# Side-chain replacements in a nanobody against an anti-sigma factor antagonist

A surface that mixes hydrocarbon side chains with polar and charged groups poses a chemical problem: a binder must cover the former without stranding the latter away from water or a partner. The target here, an anti-sigma factor antagonist from the Terrabacteria group, presented such a site across its helices and loops.

Target sequence: MTEATATMDVRNVSQTASVIDIKGDLTADSEDVLMAAYGKAAGERTRAIVLNFSGLQYMNSGGIGLLVTMLVRATRQGQRLLAFGLSEHYRQIFELTSLDEAVEIHEGEHDALAAGGAA

Starting nanobody: EVQLVESGGGVVQPGGSLRLSCAASGFTDGILTMMWYRQAAGIERELIASIVIGELIRYVDSVKGRFTISRDNSENTMYLQMNSLRAEDTGLYYCASLVMRDGGRLTPTYLYWGQGTLVTVSS

Predicted structure:
Amino acid sequence: MTEATATMDVRNVSQTASVIDIKGDLTADSEDVLMAAYGKAAGERTRAIVLNFSGLQYMNSGGIGLLVTMLVRATRQGQRLLAFGLSEHYRQIFELTSLDEAVEIHEGEHDALAAGGAA
Amino acid sequence: EVQLVESGGGVVQPGGSLRLSCAASGFTDGILTMMWYRQAAGIERELIASIVIGELIRYVDSVKGRFTISRDNSENTMYLQMNSLRAEDTGLYYCASLVMRDGGRLTPTYLYWGQGTLVTVSS
């Protein structure tokens, strides 16, 4: 039985918006899982990808590095990254790194999808 | 513990250029962000440029288009290329690093500072 450091379920909410539900531990070992989730979320017409951190239990510098890699790719494809469900600890880390200026942080899924222009 | 050493400061005429370096040494695992701050006399330090994980770069508006931050991961060194310098760019330039430690279920963050390098822009 293989222990995954994180699981990521993709919900394509509309032709232009997707949600990635992140559970467990996000570390450098999560690269394949995260990039597969990005591939499923990023369709030809996708304009917004929402990261749901409500199930996140742990994230380290390696995990943040993967998120930055995904952010750079999404930006080049014209896709906005939005987020909700960050704990106070990880929200503070986003603020200290200014990642919150590139990843739009919202209070919940509805708010994030509305901001991303999806119905 | 991370140690940061700045270099490359000096005296330059308006319109001139300088390149600052910040060498990181010690236990550098977990560096998230490397940053340049500057402090003019009588003013609080201000963040002017940052680079997150070597990829995401941010600048304050007053230096955009004139300053370029870069990082050489093989030498664990960050650079600040400063062009078109102005008198108001005079000050102490500090390197800073935000480090996230991996301690099992705890991921505390720490901010480390260099001692600064002086840049003087005068005719």

All structures and binding outcomes were computed predictions, not laboratory measurements. Residues are numbered sequentially along each chain, not by an antibody scheme. Each variant was built on and compared with the working design, the best so far, and only improvements were carried forward.

Variant 1. I53D replaced a CDR2 isoleucine that rested against target G65. The result was a looser predicted binder than the working design. No reliable bound arrangement emerged, but a charge pressed against glycine would plausibly lose water without gaining a partner.

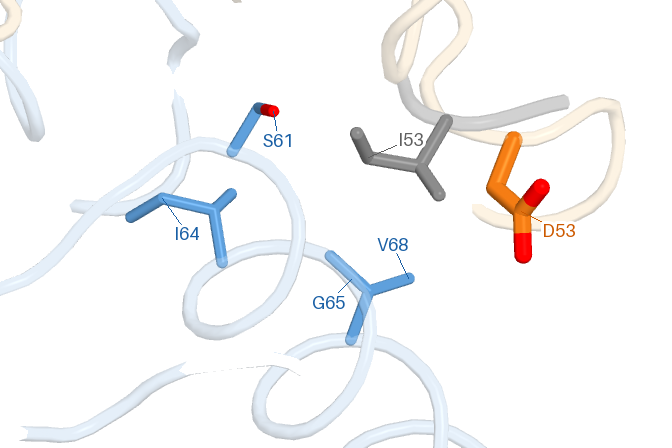
I53D beside target S61, I64, G65 and V68, with the old side chain gray, the new one orange and target residues blue. The close-ups each come from a single predicted structure, whose polar contacts are dashed; the text goes by what most predictions agree on, which may be fewer bonds.

Variant 2. L32I+T107Y changed a CDR1 leucine lying against target S61, I64 and T97, and a CDR3 threonine that touched target Y58 and made backbone and side-chain hydrogen bonds with H89. With both in place, the nanobody was predicted to bind about as before, and neither was kept. I32 preserved the leucine's contacts, Y107 only grazed target H89, and binder M100 lost target S61. The contacts did not explain why these losses cost so little.

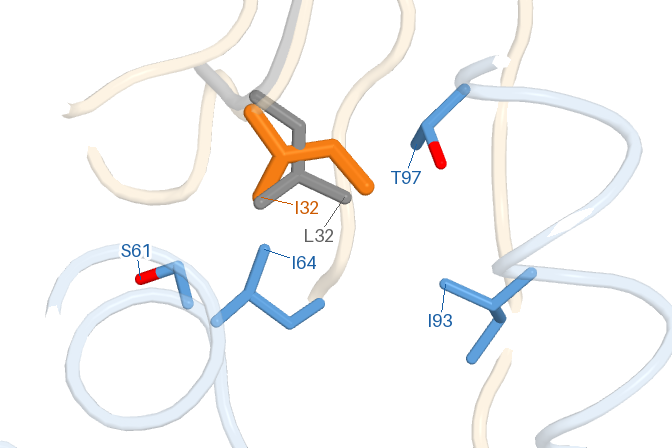
L32I among target S61, I64, I93 and T97.

Variant 3. I53E+L56V altered the CDR2 residues touching target G65 and L71, respectively. For this variant, predicted binding deteriorated. The complex could not be placed with confidence. An acid at 53 was again a suspect, although the shorter valine may also have contributed.

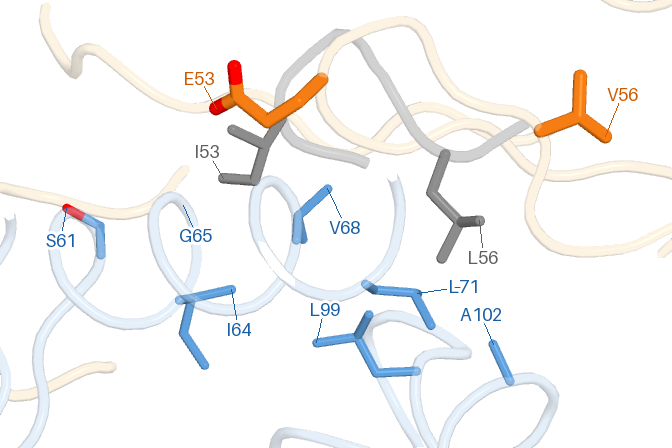
I53E+L56V with target S61, I64, G65, V68, L71, L99 and A102.

Variant 4. L106N replaced a CDR3 leucine that had no consistent contact with the target. It pushed predicted binding upward and entered the working design. Asparagine made no steady contact either, so the interface offered no direct explanation. A small polar residue may have suited the loop's shape or exposure to water.

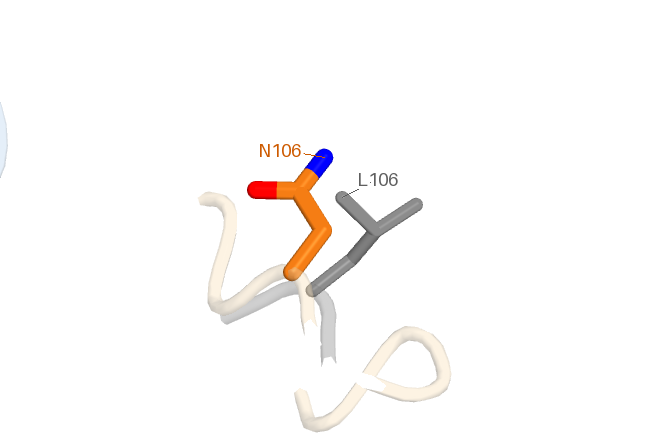
L106N, with no target residue near enough to draw.

Variant 5. L32D+T109S changed the leucine against target S61, I64 and T97, along with a CDR3 threonine against target I93. Its predicted binding fell far below that of the working design, and no dependable pose was obtained. Burying a carboxylate beside target I64 would probably be costly, but the serine's share was not separated.

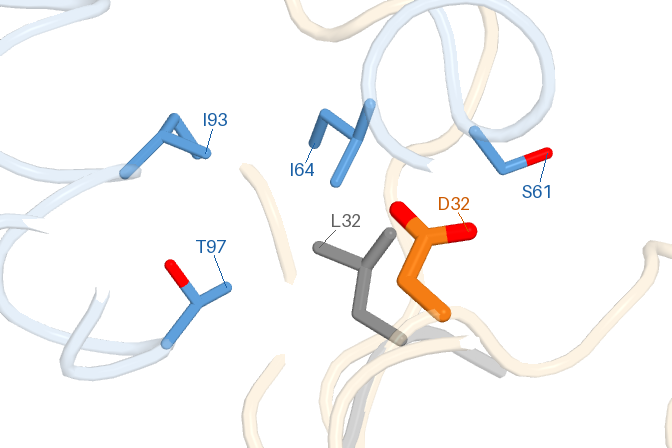
L32D beside target S61, I64, I93 and T97.

Variant 6. R105Y replaced a CDR3 arginine that formed a salt bridge with target D25 and leaned on Y58. The resulting nanobody was a looser binder in the prediction. Its contacts were uncertain, though a rigid, neutral ring presumably could not reproduce arginine's long, flexible polar reach.

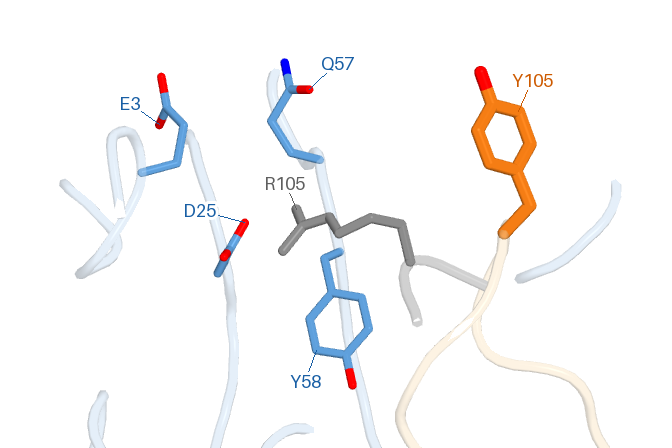
R105Y near target E3, D25, Q57 and Y58.

Variant 7. L32Y+T109R enlarged both the leucine touching target S61, I64 and T97 and the threonine touching target I93. Once these were introduced, the nanobody was expected to bind far more loosely. No trustworthy complex resulted. Taken with variant 5, this suggested that at least one of these positions needed a closely fitting, uncharged side chain.

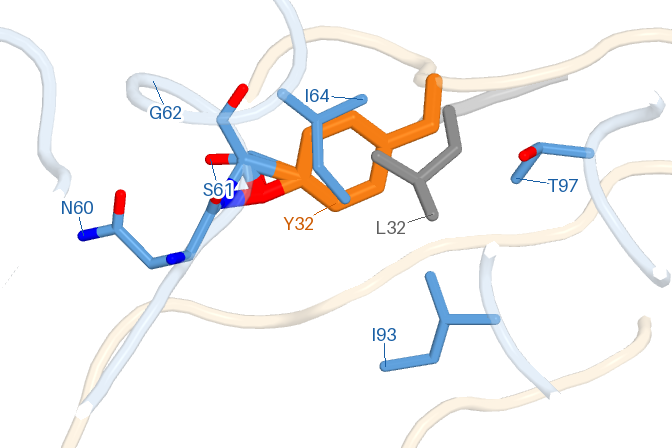
L32Y with target N60, S61, G62, I64, I93 and T97.

Variant 8. T107I replaced the threonine that touched target Y58 and hydrogen-bonded to H89. Computed binding deteriorated, and the new contacts could not be assigned. Losing the threonine hydroxyl seemed an incomplete explanation, since variant 2 had given up the bonds to target H89 without a net penalty.

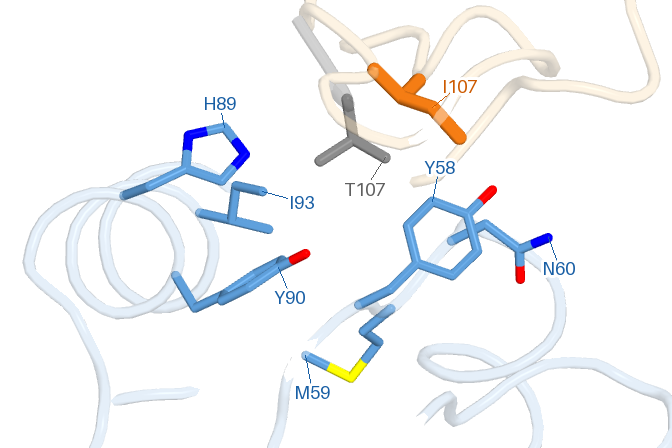
T107I near target Y58, M59, N60, H89, Y90 and I93.

Variant 9. T107P exchanged the same threonine, beside target Y58 and H89, for proline. This moved predicted binding upward and was carried forward. P107 retained the backbone hydrogen bond to target H89 and nestled against both Y58 and Y90. Elsewhere, binder E55 gained a hydrogen bond to target T69, binder R105 a backbone hydrogen bond to target Y90, and binder N106 a contact with target H89. Proline restricts the backbone as isoleucine and tyrosine cannot, and may have held CDR3 in a shape matching this aromatic patch.

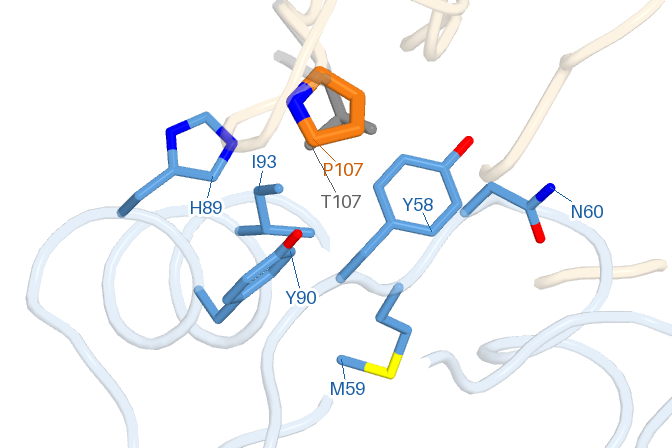
T107P near target Y58, M59, N60, H89, Y90 and I93.

Variant 10. R105N+P107T replaced the arginine bonded to target Y90 and the proline contacting target Y58, H89 and Y90. In the prediction, it greatly underperformed the working design. T107 resumed its earlier contacts, but N105 found no steady partner and binder N106 left target H89. Both replacements may have unsettled the loop.

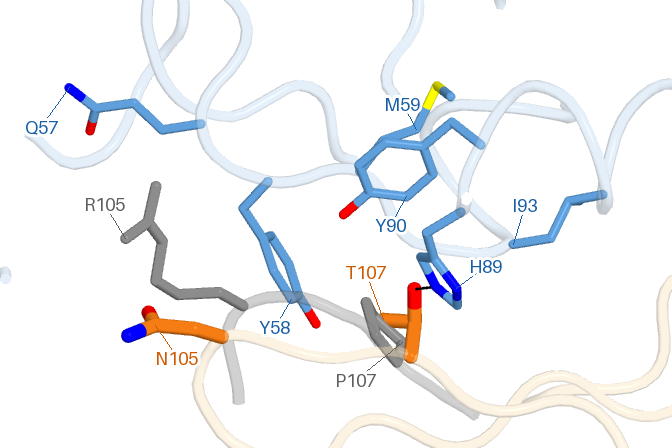
R105N+P107T with target Q57, Y58, M59, H89, Y90 and I93.

Variant 11. L98Y replaced a CDR3 leucine resting on target L96. The product was predicted to be about as tight a binder as the working design, so leucine stayed. Y98 still met target L96, while binder T33 gained target T97 and binder E55 gained target V68 and V72. However, binder M100 lost target S61 and I64, and binder T109 lost target I93. The ring apparently redistributed packing without improving it.

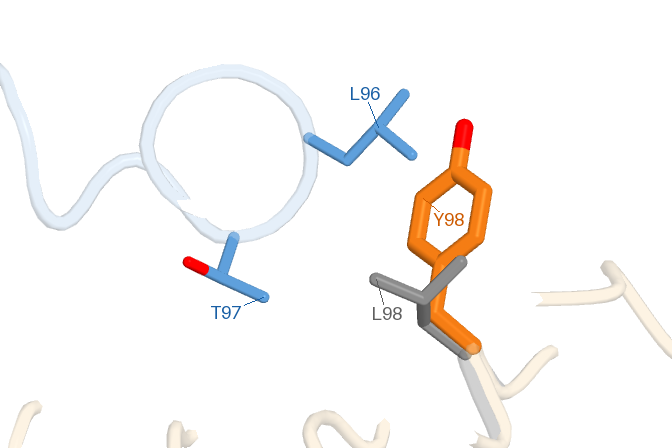
L98Y beside target L96 and T97.

Variant 12. N106H changed the asparagine that now lay against target H89. With histidine installed, the modelled nanobody bound more loosely. H106 touched the same residue, so the contacts left the decline unexplained.

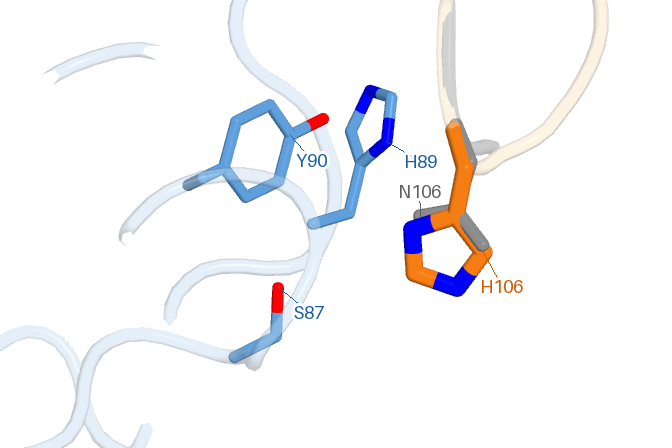
N106H beside target S87, H89 and Y90.

Variant 13. R58F replaced a CDR2 arginine that, at this stage, only brushed target E101 and A102. Predicted binding persisted essentially unchanged, and arginine was retained. F58 settled on target S98 and binder E55 reached target V68, while binder M100 lost target S61 and I64. A positive charge here therefore appeared dispensable.

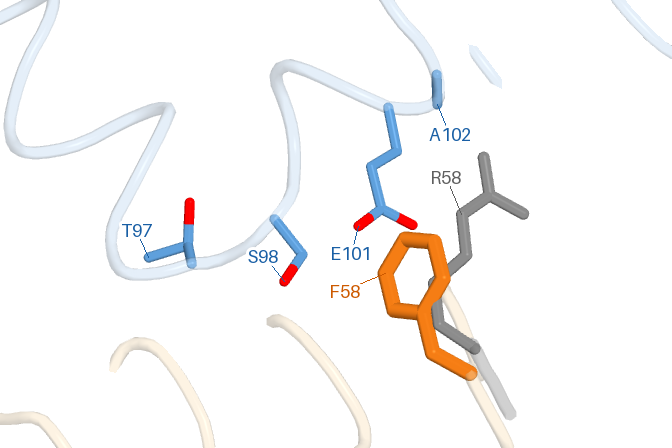
R58F near target T97, S98, E101 and A102.

Variant 14. E55G+D102K replaced a CDR2 glutamate hydrogen-bonded to target T69 and a CDR3 aspartate that skimmed target Y58 and N60. The pair pushed computed binding upward, and both joined the working design. G55 lightly touched target V68, and K102 had no stable contact. Binder I53 gained target S61, while binder M100 lost target S61 and I64. Glycine may have let CDR2 settle differently, or a more positive binder may have suited this acidic target, but neither replacement was tested alone.

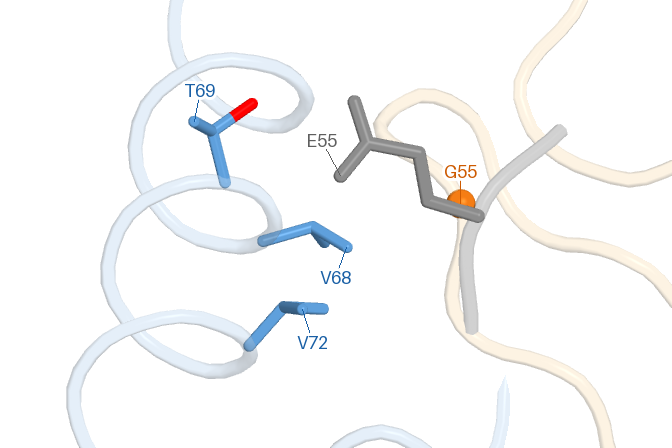
E55G beside target V68, T69 and V72.

Variant 15. N106W put tryptophan in place of the asparagine touching target H89. Its predicted binding fell short of the working design's. Yet W106 spread across target S87, H89 and Y90, and binder D29 gained a backbone hydrogen bond to target S61. Since leucine and histidine had also trailed asparagine, a compact polar residue probably mattered more here than added contact.

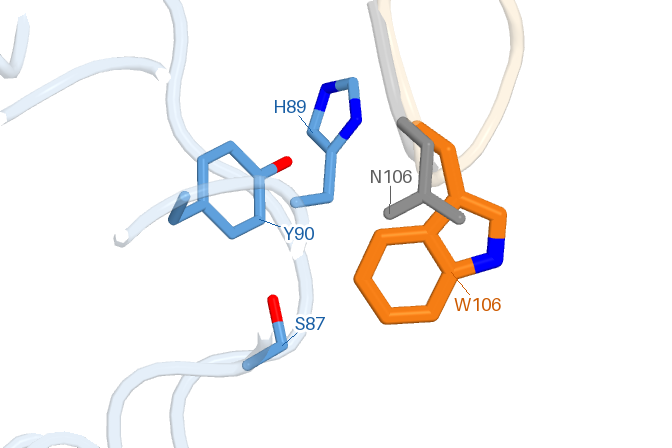
N106W beside target S87, H89 and Y90.

Variant 16. G55A added a methyl group to the glycine that grazed target V68. The outcome was a looser predicted binder. A55 still barely reached that valine, and binder D29 gained a backbone hydrogen bond to target S61, but binder I53 lost its contact with that serine. CDR2 may have favored a backbone conformation most accessible to glycine.

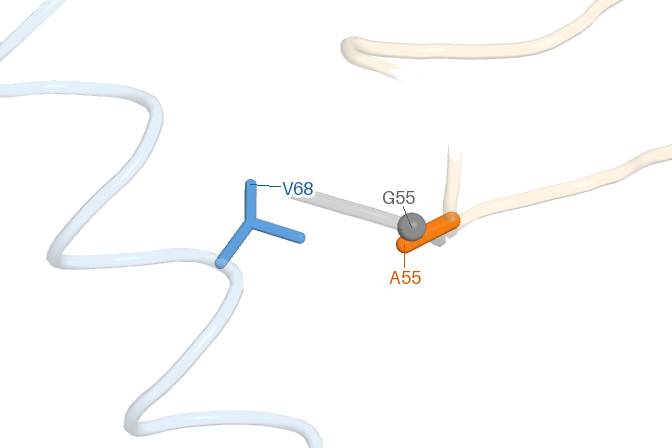
G55A beside target V68.

Variant 17. M100F+G104D changed a CDR3 methionine lying on target N60 and I93 and a glycine just reaching target Y58. Once both were made, the nanobody was predicted to bind far more loosely. F100 added target S61 and I64, and binder D29 gained a backbone hydrogen bond to S61. Binder R105 traded its bond to target Y90 for the earlier D25 salt bridge and Y58 contact, while binder N106 lost target H89 and binder P107 lost target Y58. Either replacement could have distorted the loop arrangement that arrived with proline.

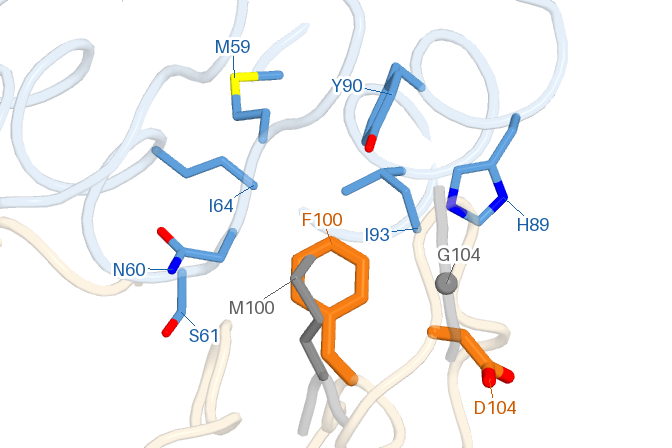
M100F+G104D with target M59, N60, S61, I64, H89, Y90 and I93.

The best design overall carried E55G+D102K+L106N+T107P. It was predicted to bind far better than the start, with a confidently modelled interface.

Final nanobody: EVQLVESGGGVVQPGGSLRLSCAASGFTDGILTMMWYRQAAGIERELIASIVIGGLIRYVDSVKGRFTISRDNSENTMYLQMNSLRAEDTGLYYCASLVMRKGGRNPPTYLYWGQGTLVTVSS

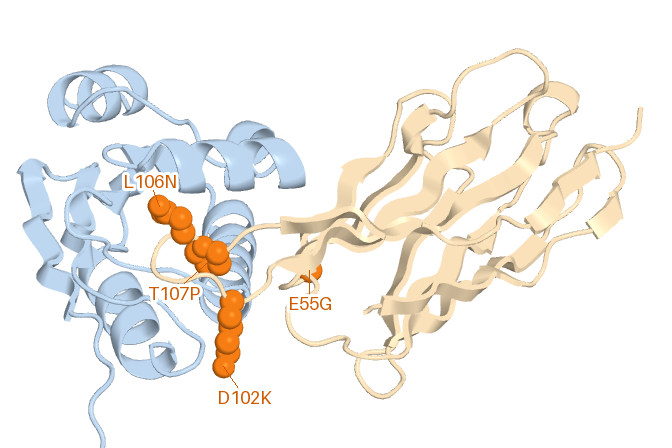
The final complex, with the target pale blue, the binder pale orange and side chains differing from the start as orange spheres.

For this target, the predictions favored medium-sized, mostly nonpolar side chains over the helices. Binder L32 covered target S61, I64 and T97, and binder I53 covered target S61, I64 and G65. Binder L56 and L98 met target L71 and L96, respectively, while binder M100 and T109 shared target I93. At the aromatic patch of target Y58, H89 and Y90, they favored arginine at binder position 105, compact asparagine at 106 and proline at 107. Glycine was preferred at binder position 55, in a design also carrying K102. Binder positions 58 and 98 tolerated aromatic rings without gain, even though R58 formed a salt bridge with target E101 in the final model.

The predictions argued against acids at binder position 53, alanine at 55, tyrosine at 105, bulkier residues at 106 and isoleucine at 107. The steepest predicted losses came from paired replacements: those putting charge or bulk into positions 32 and 109, and those disturbing how CDR3 lay on the aromatic patch, even when new contacts formed elsewhere.